The target is a DUF985 domain-containing protein from Opitutae.

Target sequence: MLWEQEVESSNLSVPTIFSSVTAEEVRDKLGLEPHPEGGWFRRTYQSEECLHLERGTRFAGTSIYYLLSGEENSVLHCLKSDEIFYYHLGCGLTLHLFDEVGYAKKSLGPDLFNGEEQQIIIEAGTTFAAEPSSRSSWCLISCSVCPGFEFEDFDWGDTHNLIMRFPEHEGLLDRLSKEPHHENS

Starting binder sequence: MSEAAERRAKKLLAFLAWKVEKSKGAPELQREMQDMYDEMLELYERGEATDEAIDRMAERLRKYLH

Predicted structure:
């Protein structure tokens, strides 16, 4: 407890035990490994059943733990399969979705009564990116992909096309792209 | 190598090259991604990127996918 003592309400300054837990401790506890795109992850499920789709054979489903911190993000992309995000711990995750209707921002997090969801479904073909809701913290989630994820199901977002369609989001799109344009680069 | 296998190989190479770039902060992981890229590129350049070779590389890559 103890470093957040406030006189305004009650003796209950609730320093959360989670605010003292580091990303490193979560990573070590869950046996996560470095992700090539940043962050830490582990595939925890891969179905034994396969589906024989027109695009090829796939596992019926796959799932991972995924830990993101700071400026790490899931880059603009889409999948040929549905993806479900599940909140677990930390600051939460902000999802940026782009489709034929427009831009939508969704918050994956613990605060059910303040606009956050603990499960978000992204339908196949939706272009999206995701980032920790706080750049000074971390977020632990799970991702499930159904049918299971293979490299052929992944396509990078077409950042040029997206900026043409959503010029008011150019800065966001550039930052979340495959090859972001950094101010100091 | 069939036209379909060539398209698969090109996409896999692009995906691996991106993984190499994004893993700059983890040298051991970057070396693994680079090895996979180099192996796949050699197969592709020799016209040996068959569906079977691509499937074997995809199996290795699964450890590093969402």
């Amino acid at each position: 407890m103890l470093w957040e003592q406030e006189v305004e309400s009650s003796n209950l300054s609730v320093p959360t035990i989670f605010s003292s837990v580091t990303a490193e401790e979560v990573r070590d506890k869950l046996g996560l490994e470095p992700h090539p795109e940043g962050g830490w992850f582990r595939r925890t499920y891969q179905s034994e059943e396969c589906l024989h789709l027109e695009r090829g054979t796939r596992f019926a489903g796959t799932s991972i733990y995924y830990l993101l911190s700071g400026e790490e993000n899931s880059v603009l992309h889409c999948l040929k399969s549905d993806e479900i995000f599940y909140y677990h711990l930390g600051c939460g995750l902000t999802l940026h979705l782009f489709d034929e209707v427009g831009y939508a921002k969704k918050s994956l997090g613990p605060d059910l009564f303040n606009g956050e969801e603990q499960q978000i479904i992204i339908e196949a073909g939706t272009t999206f990116a995701a980032e920790p809701s706080s750049r000074s913290s971390w977020c632990l989630i799970s991702c499930s992909v159904c049918p299971g994820f293979e490299f052929e199901d992944f396509d990078w977002g077409d950042t040029h096309n997206l900026i043409m369609r959503f010029p008011e989001h150019e800065g966001l799109l550039d930052r979340l792209s495959k090859e972001p344009h950094h101010e100091n680069s | 190598m069939s036209e379909a296998a060539e398209r698969r190989a090109k996409k896999l190479l692009a995906f691996l090259a991106w993984k190499v770039e994004k893993s700059k902060g983890a040298p051991e992981l970057q070396r693994e991604m680079q090895d996979m890229y180099d192996e796949m590129l050699e197969l592709y350049e020799r016209g040996e990127a068959t569906d079977e070779a691509i499937d074997r590389m995809a199996e290795r890559l699964r450890k590093y996918l969402h």

All structures and binding changes described here are computational predictions, not experimental observations.

Adding K63Y and L65I to the binder should make binding no different. Position 63, in helix 3, only grazes the target with either side chain. In the tail that follows, L65 rests against the target's F149 and E150, while isoleucine keeps F149 and makes a backbone hydrogen bond to R43. The starting binder remains the template, the best design so far, on which each candidate is built.

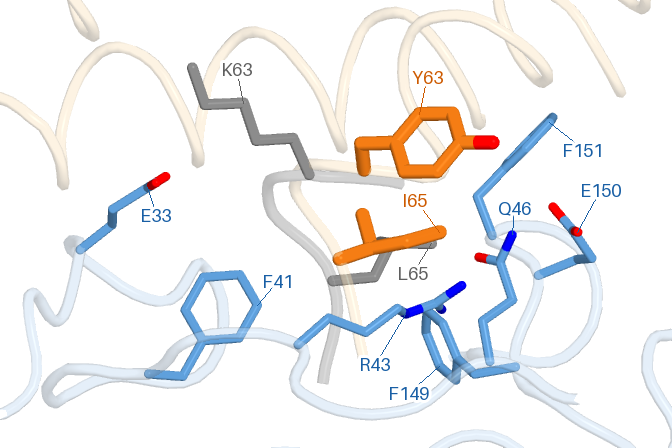
K63Y and L65I near target F41, R43, F149 and E150, with old side chains gray, new ones orange and target residues blue. In every panel, a dashed line is a polar contact in that particular model; the text follows the consensus of the predictions, so the two can differ.

It would seem that K22Q leaves predicted affinity about where it was. The lysine, in helix 1, only brushes the target's P36 and E37, whereas glutamine lies against E37 and P180. The closer contact brings no evident gain, and the template keeps K22.

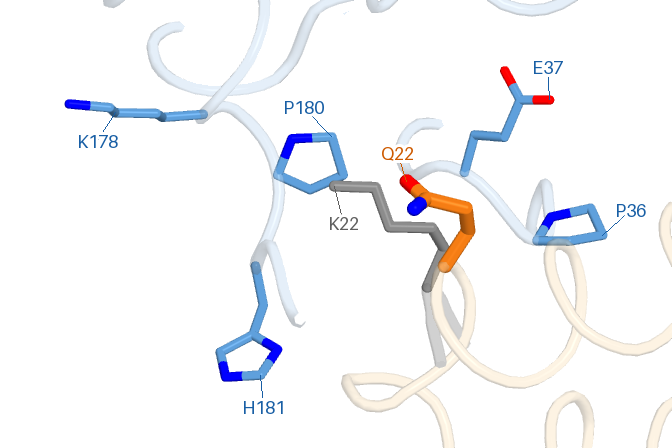
K22Q with target P36, E37 and P180.

For the K63V candidate, the computed verdict is inconsequential. Lysine skims the target's E33 and F41, and valine skims F41 alone. With tyrosine also tolerated earlier, position 63 looks peripheral to the interface. The template is unchanged.

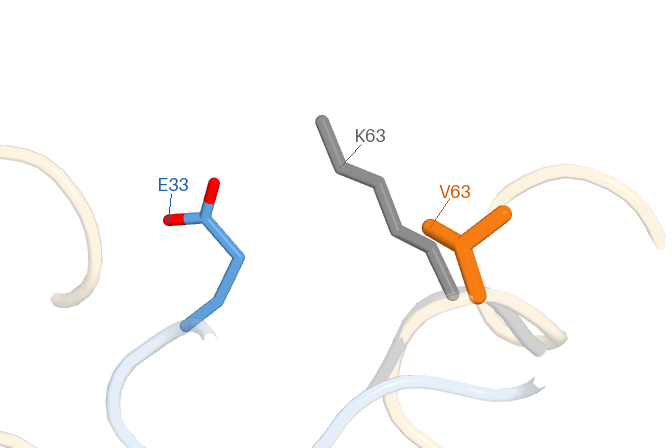
K63V with target E33.

The A58P candidate is predicted to engage the target less strongly than the template does. A58 sits in helix 3 against the target's F151, and with proline there the model cannot place the binder reliably. Proline lacks the amide hydrogen that a helix needs for its backbone bonding, so it probably distorts this contact surface. A58 stays.

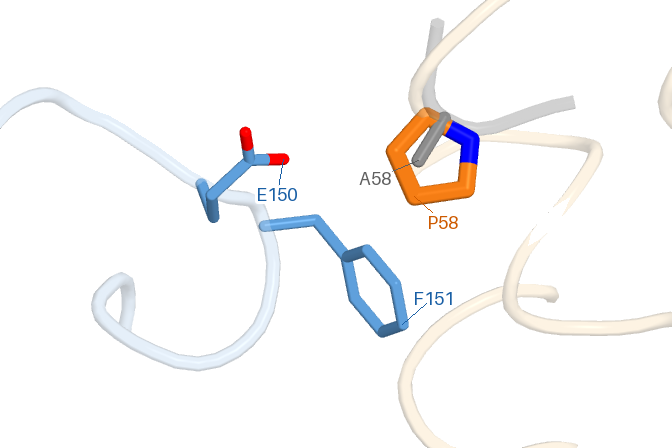
A58P with target E150 and F151.

Adding I54Y and L65V should make binding weaker. The binder's I54 touches target F151 from helix 3, and L65 covers F149 and E150. This candidate has no dependable modelled arrangement. Tyrosine may crowd F151, or valine may be too short to replace leucine, but the effects cannot be separated. Neither edit is kept.

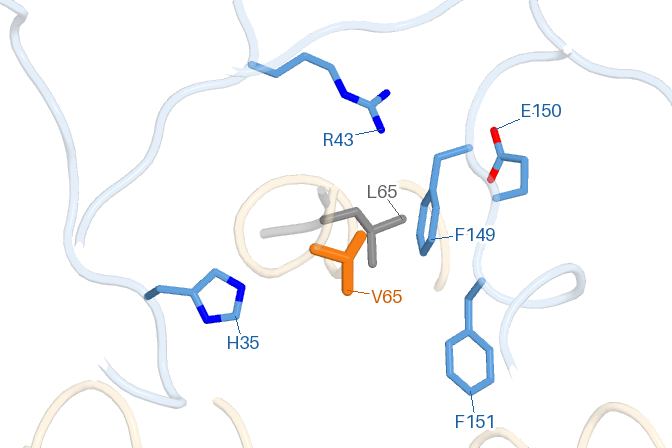
L65V, one of the two edits, with target R43, F149, E150 and F151.

It would seem that L12I with L61V leaves predicted affinity far lower. The two leucines, from helices 1 and 3, converge on the target's F151, and after the edits no trustworthy complex emerges. Both replacements branch at the beta carbon, which suits a helix less well and could alter the fit around that ring. Either or both may be responsible, and the leucines stay.

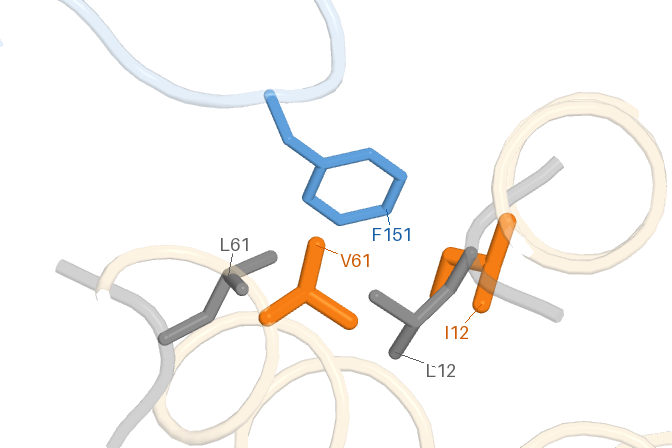
L12I and L61V with target F151.

The computed verdict on W18R is detrimental. From helix 1, the tryptophan spreads over the target's E37, V75, F154, W156 and K178. Arginine could in principle pair with E37, but the model finds no convincing placement for this candidate. A flexible, charged side chain is probably a poor substitute for a ring on this partly hydrophobic patch, and the edit is dropped.

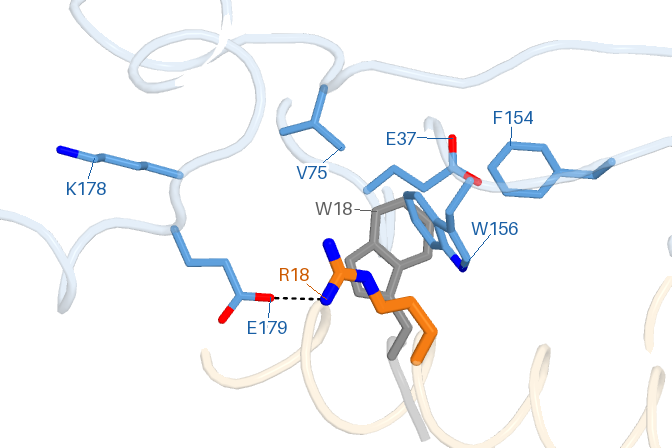
W18R with target E37, V75, F154, W156 and K178.

The candidate carrying K22E and R62W is expected to engage the target far less strongly than the template does. The binder's K22 makes only glancing contact, but R62 lies against target F59 and forms a salt bridge with E150, despite the like charge of R43 nearby. Tryptophan cannot make that bridge, and glutamate at 22 would bring negative charge toward target E37. The position of the edited binder is uncertain, so neither explanation is established. Both edits are discarded.

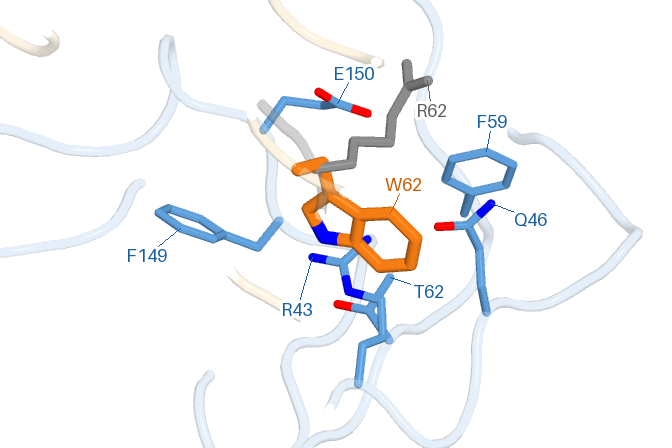
R62W with target R43, F59 and E150, the variant laid onto the earlier design's pose.

Adding W18Y should make binding tighter. Tyrosine retains the tryptophan's contacts with target E37, W156 and K178, while those with V75 and F154 drop out in this model, so the contacts alone do not explain the gain. Unlike arginine, it preserves an aromatic face, and a smaller ring with a hydroxyl may suit a site that mixes hydrophobic and charged residues. W18Y enters the template.

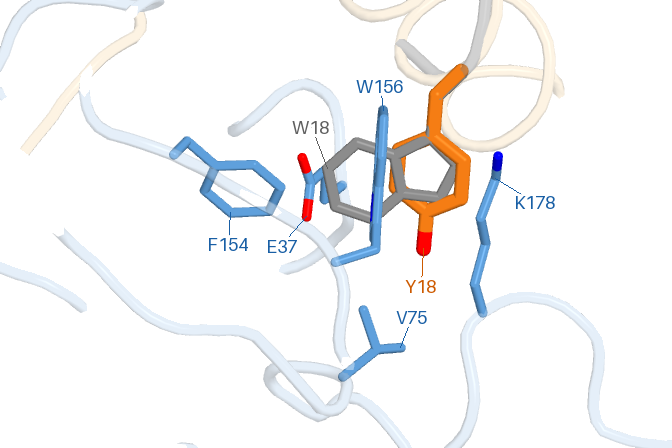
W18Y with target E37, V75, F154, W156 and K178.

It would seem that K19M leaves predicted affinity higher. Both side chains reach from helix 1 to the target's loop residues P36 and E37, and methionine gives up the lysine's salt bridge with E37. Elsewhere, the binder's Y18 gains a hydrogen bond to E37, A14 and F15 settle against W156, and F15 loses touch with F151. An uncharged cover for the proline may be worth more than the ion pair. K19M is carried forward.

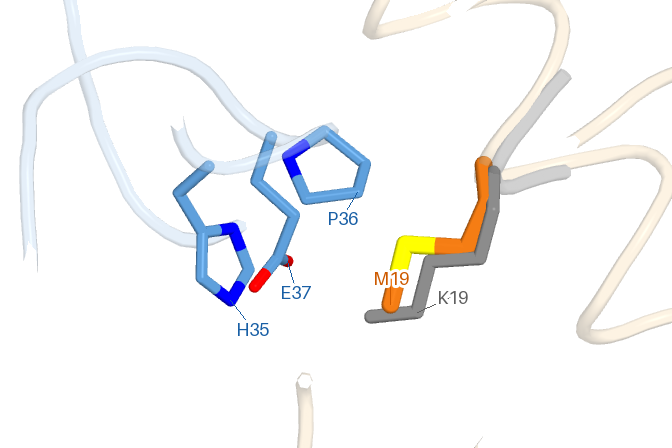
K19M with target H35, P36 and E37.

For F15Q, the computed verdict is detrimental. The phenylalanine, in helix 1, nestles against the target's F154 and W156. Glutamine touches F151 and W156 and hydrogen-bonds to the F151 backbone, but it loses F154, and the binder's Y18 lets go of E37's hydrogen bond and of V75. The new polar contact apparently cannot replace a ring among aromatic neighbors. The template keeps F15.

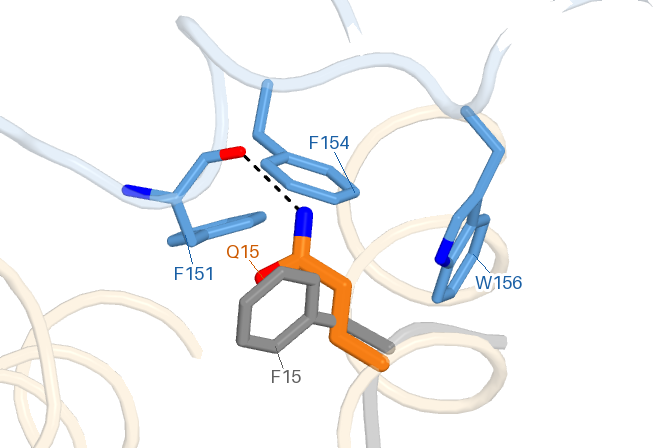
F15Q with target F151, F154 and W156.

The K11E candidate is predicted to engage the target less strongly than the template does. From helix 1, K11 lies along the target's F151 and E152, hydrogen-bonds to the backbone of E152 and F154, and forms a salt bridge with D155. Glutamate keeps only faint contact with F151 and E152. It removes a like charge near target K80, but probably meets repulsion from E152 and D155 and cannot donate hydrogen bonds to backbone carbonyls. K11 stays.

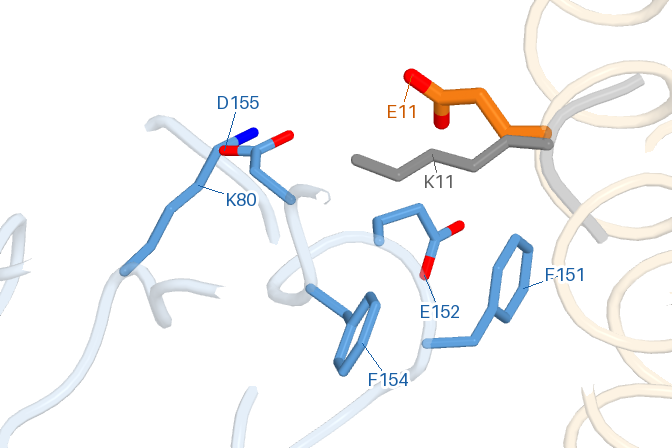
K11E with target K80, F151, E152, F154 and D155.

Adding A5L and M19Y should make binding tighter. Position 5, early in helix 1, has no consistent contact with the target before or after. Tyrosine at 19 covers target P36 and E37 as methionine does, and the binder's F15 regains F151. Aromatic rings stack well on proline, which makes M19Y a plausible contributor, but an indirect effect of A5L cannot be excluded. Both edits join the template.

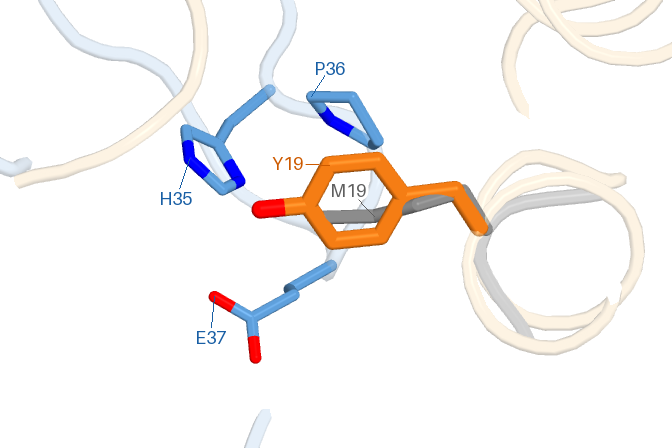
M19Y, one of the two edits, with target H35, P36 and E37.

It would seem that Y64E leaves predicted affinity far lower. In the template, Y64 at the end of helix 3 rests on the target's P36 and F41 and makes a backbone hydrogen bond to H35. Glutamate merely grazes F41. The binder's L65 moves onto P36 and its H66 onto R43, but L29 loses H35, M33 loses P36 and Y18 loses V75. The ring seems to hold this side of the interface in place, and it is retained.

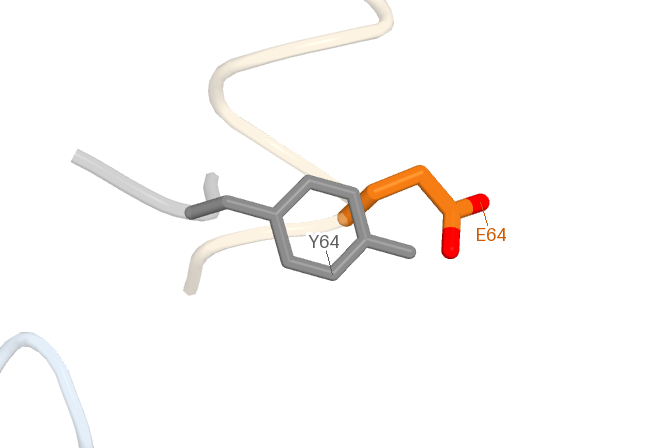
Y64E, with the old binder laid onto the new pose and no target residue within drawing range.

The computed verdict on Y19K is strongly detrimental. Restoring the original lysine keeps contact with target P36 and E37 and brings back the salt bridge to E37. However, the binder's Y18 loses its hydrogen bond to E37, Y64 loses its backbone bond to H35, and R62 no longer packs against E150. Lysine now trails both methionine and tyrosine, which supports the inference that this position favors uncharged, hydrophobic bulk over an ion pair. Y19 stays.

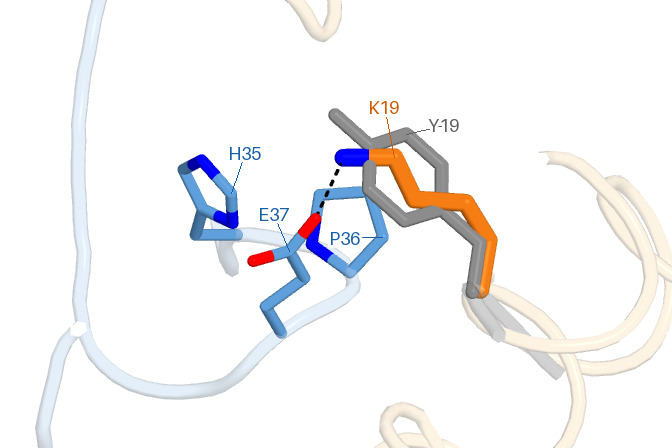
Y19K with target H35, P36 and E37.

The K24E candidate is expected to engage the target about as strongly as the template does. K24, in the loop after helix 1, forms a salt bridge with target E179, while glutamate makes no lasting contact. That bridge evidently adds little, perhaps because water competes for it at the edge of the interface. The template is unchanged.

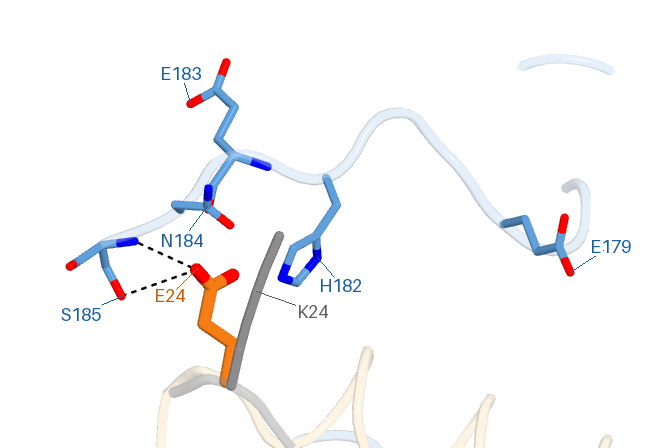
K24E with target E179, H182 and E183.

Adding Y64N should make binding much weaker. Asparagine holds none of the tyrosine's contacts with target H35, P36 and F41. The binder's L65 shifts from F149 to P36, A14 leaves W156, and R62 loses its packing against E150. Since a neutral replacement suffers much as glutamate does, the missing ring is a likelier cause than charge. Y64 is kept.

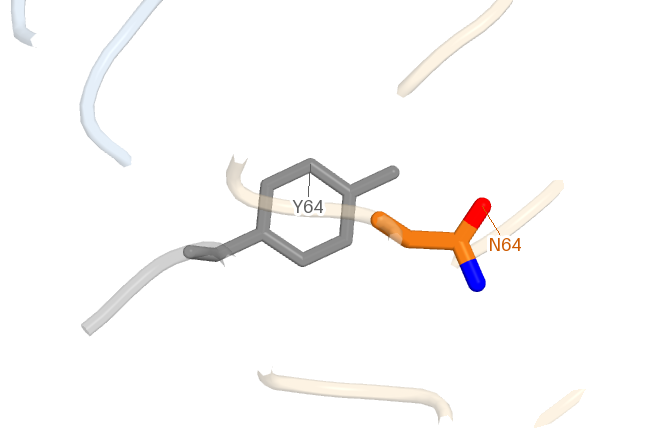
Y64N, with the old binder laid onto the new pose and no target residue within drawing range.

It would seem that K11H with L12V leaves predicted affinity about where it was. Histidine lacks the lysine's salt bridge to target D155 but still lies against F151 and E152 and hydrogen-bonds to the backbone, now at F151 and F154. Valine touches F151 as leucine does. Set beside K11E, this suggests that backbone hydrogen bonding may matter more at position 11 than a full positive charge, although the paired edits could offset each other. Neither is adopted.

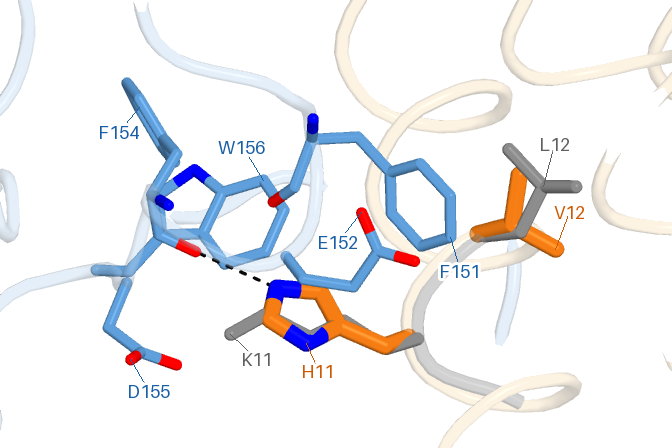
K11H and L12V with target F151, E152, F154, D155 and W156.

The best design overall is the template carrying A5L, W18Y and K19Y, the last reached by way of methionine. Its predicted binding is far better than that of the starting binder, and its interface is modelled with confidence.

Final binder sequence: MSEALERRAKKLLAFLAYYVEKSKGAPELQREMQDMYDEMLELYERGEATDEAIDRMAERLRKYLH

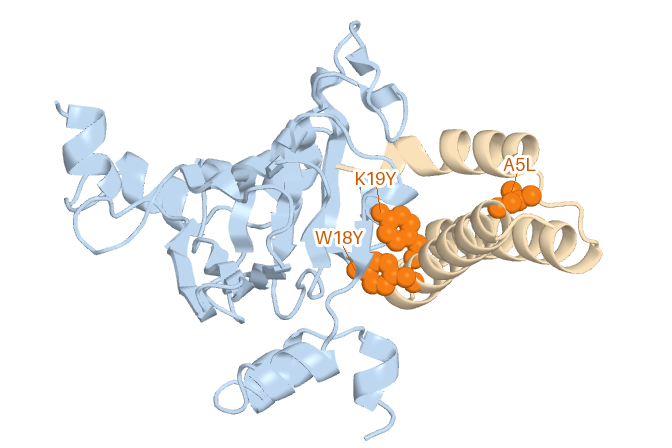
The final complex, with the target pale blue, the binder pale orange and the side chains that differ from the start shown as orange spheres.

The predictions favor a binder that covers two hydrophobic regions of this target. One is the aromatic group of F151, F154 and W156. It is best served by phenylalanine at binder position 15 and tyrosine at 18, which also hydrogen-bonds to target E37, while the binder's L12, I54 and A58 supply aliphatic contacts around F151. The other centers on target P36, where the favored designs place tyrosines at 19 and 64, supported by the binder's L29 and M33.

Beside these regions, the predictions favor a hydrogen-bond donor at binder position 11, lysine or possibly histidine, facing the target's backbone from F151 to F154. The binder's R62, paired with target E150, is prudent to keep, as is L61, though each is tested only alongside another edit. Binder positions 24 and 63 tolerate the changes tried, and 22 accepts glutamine. The changes to avoid are polar or charged replacements for the rings at 15, 18 and 64, lysine at 19, glutamate at 11 and proline at 58. A salt bridge is no assurance of better predicted binding here, especially when it comes at the cost of hydrophobic cover.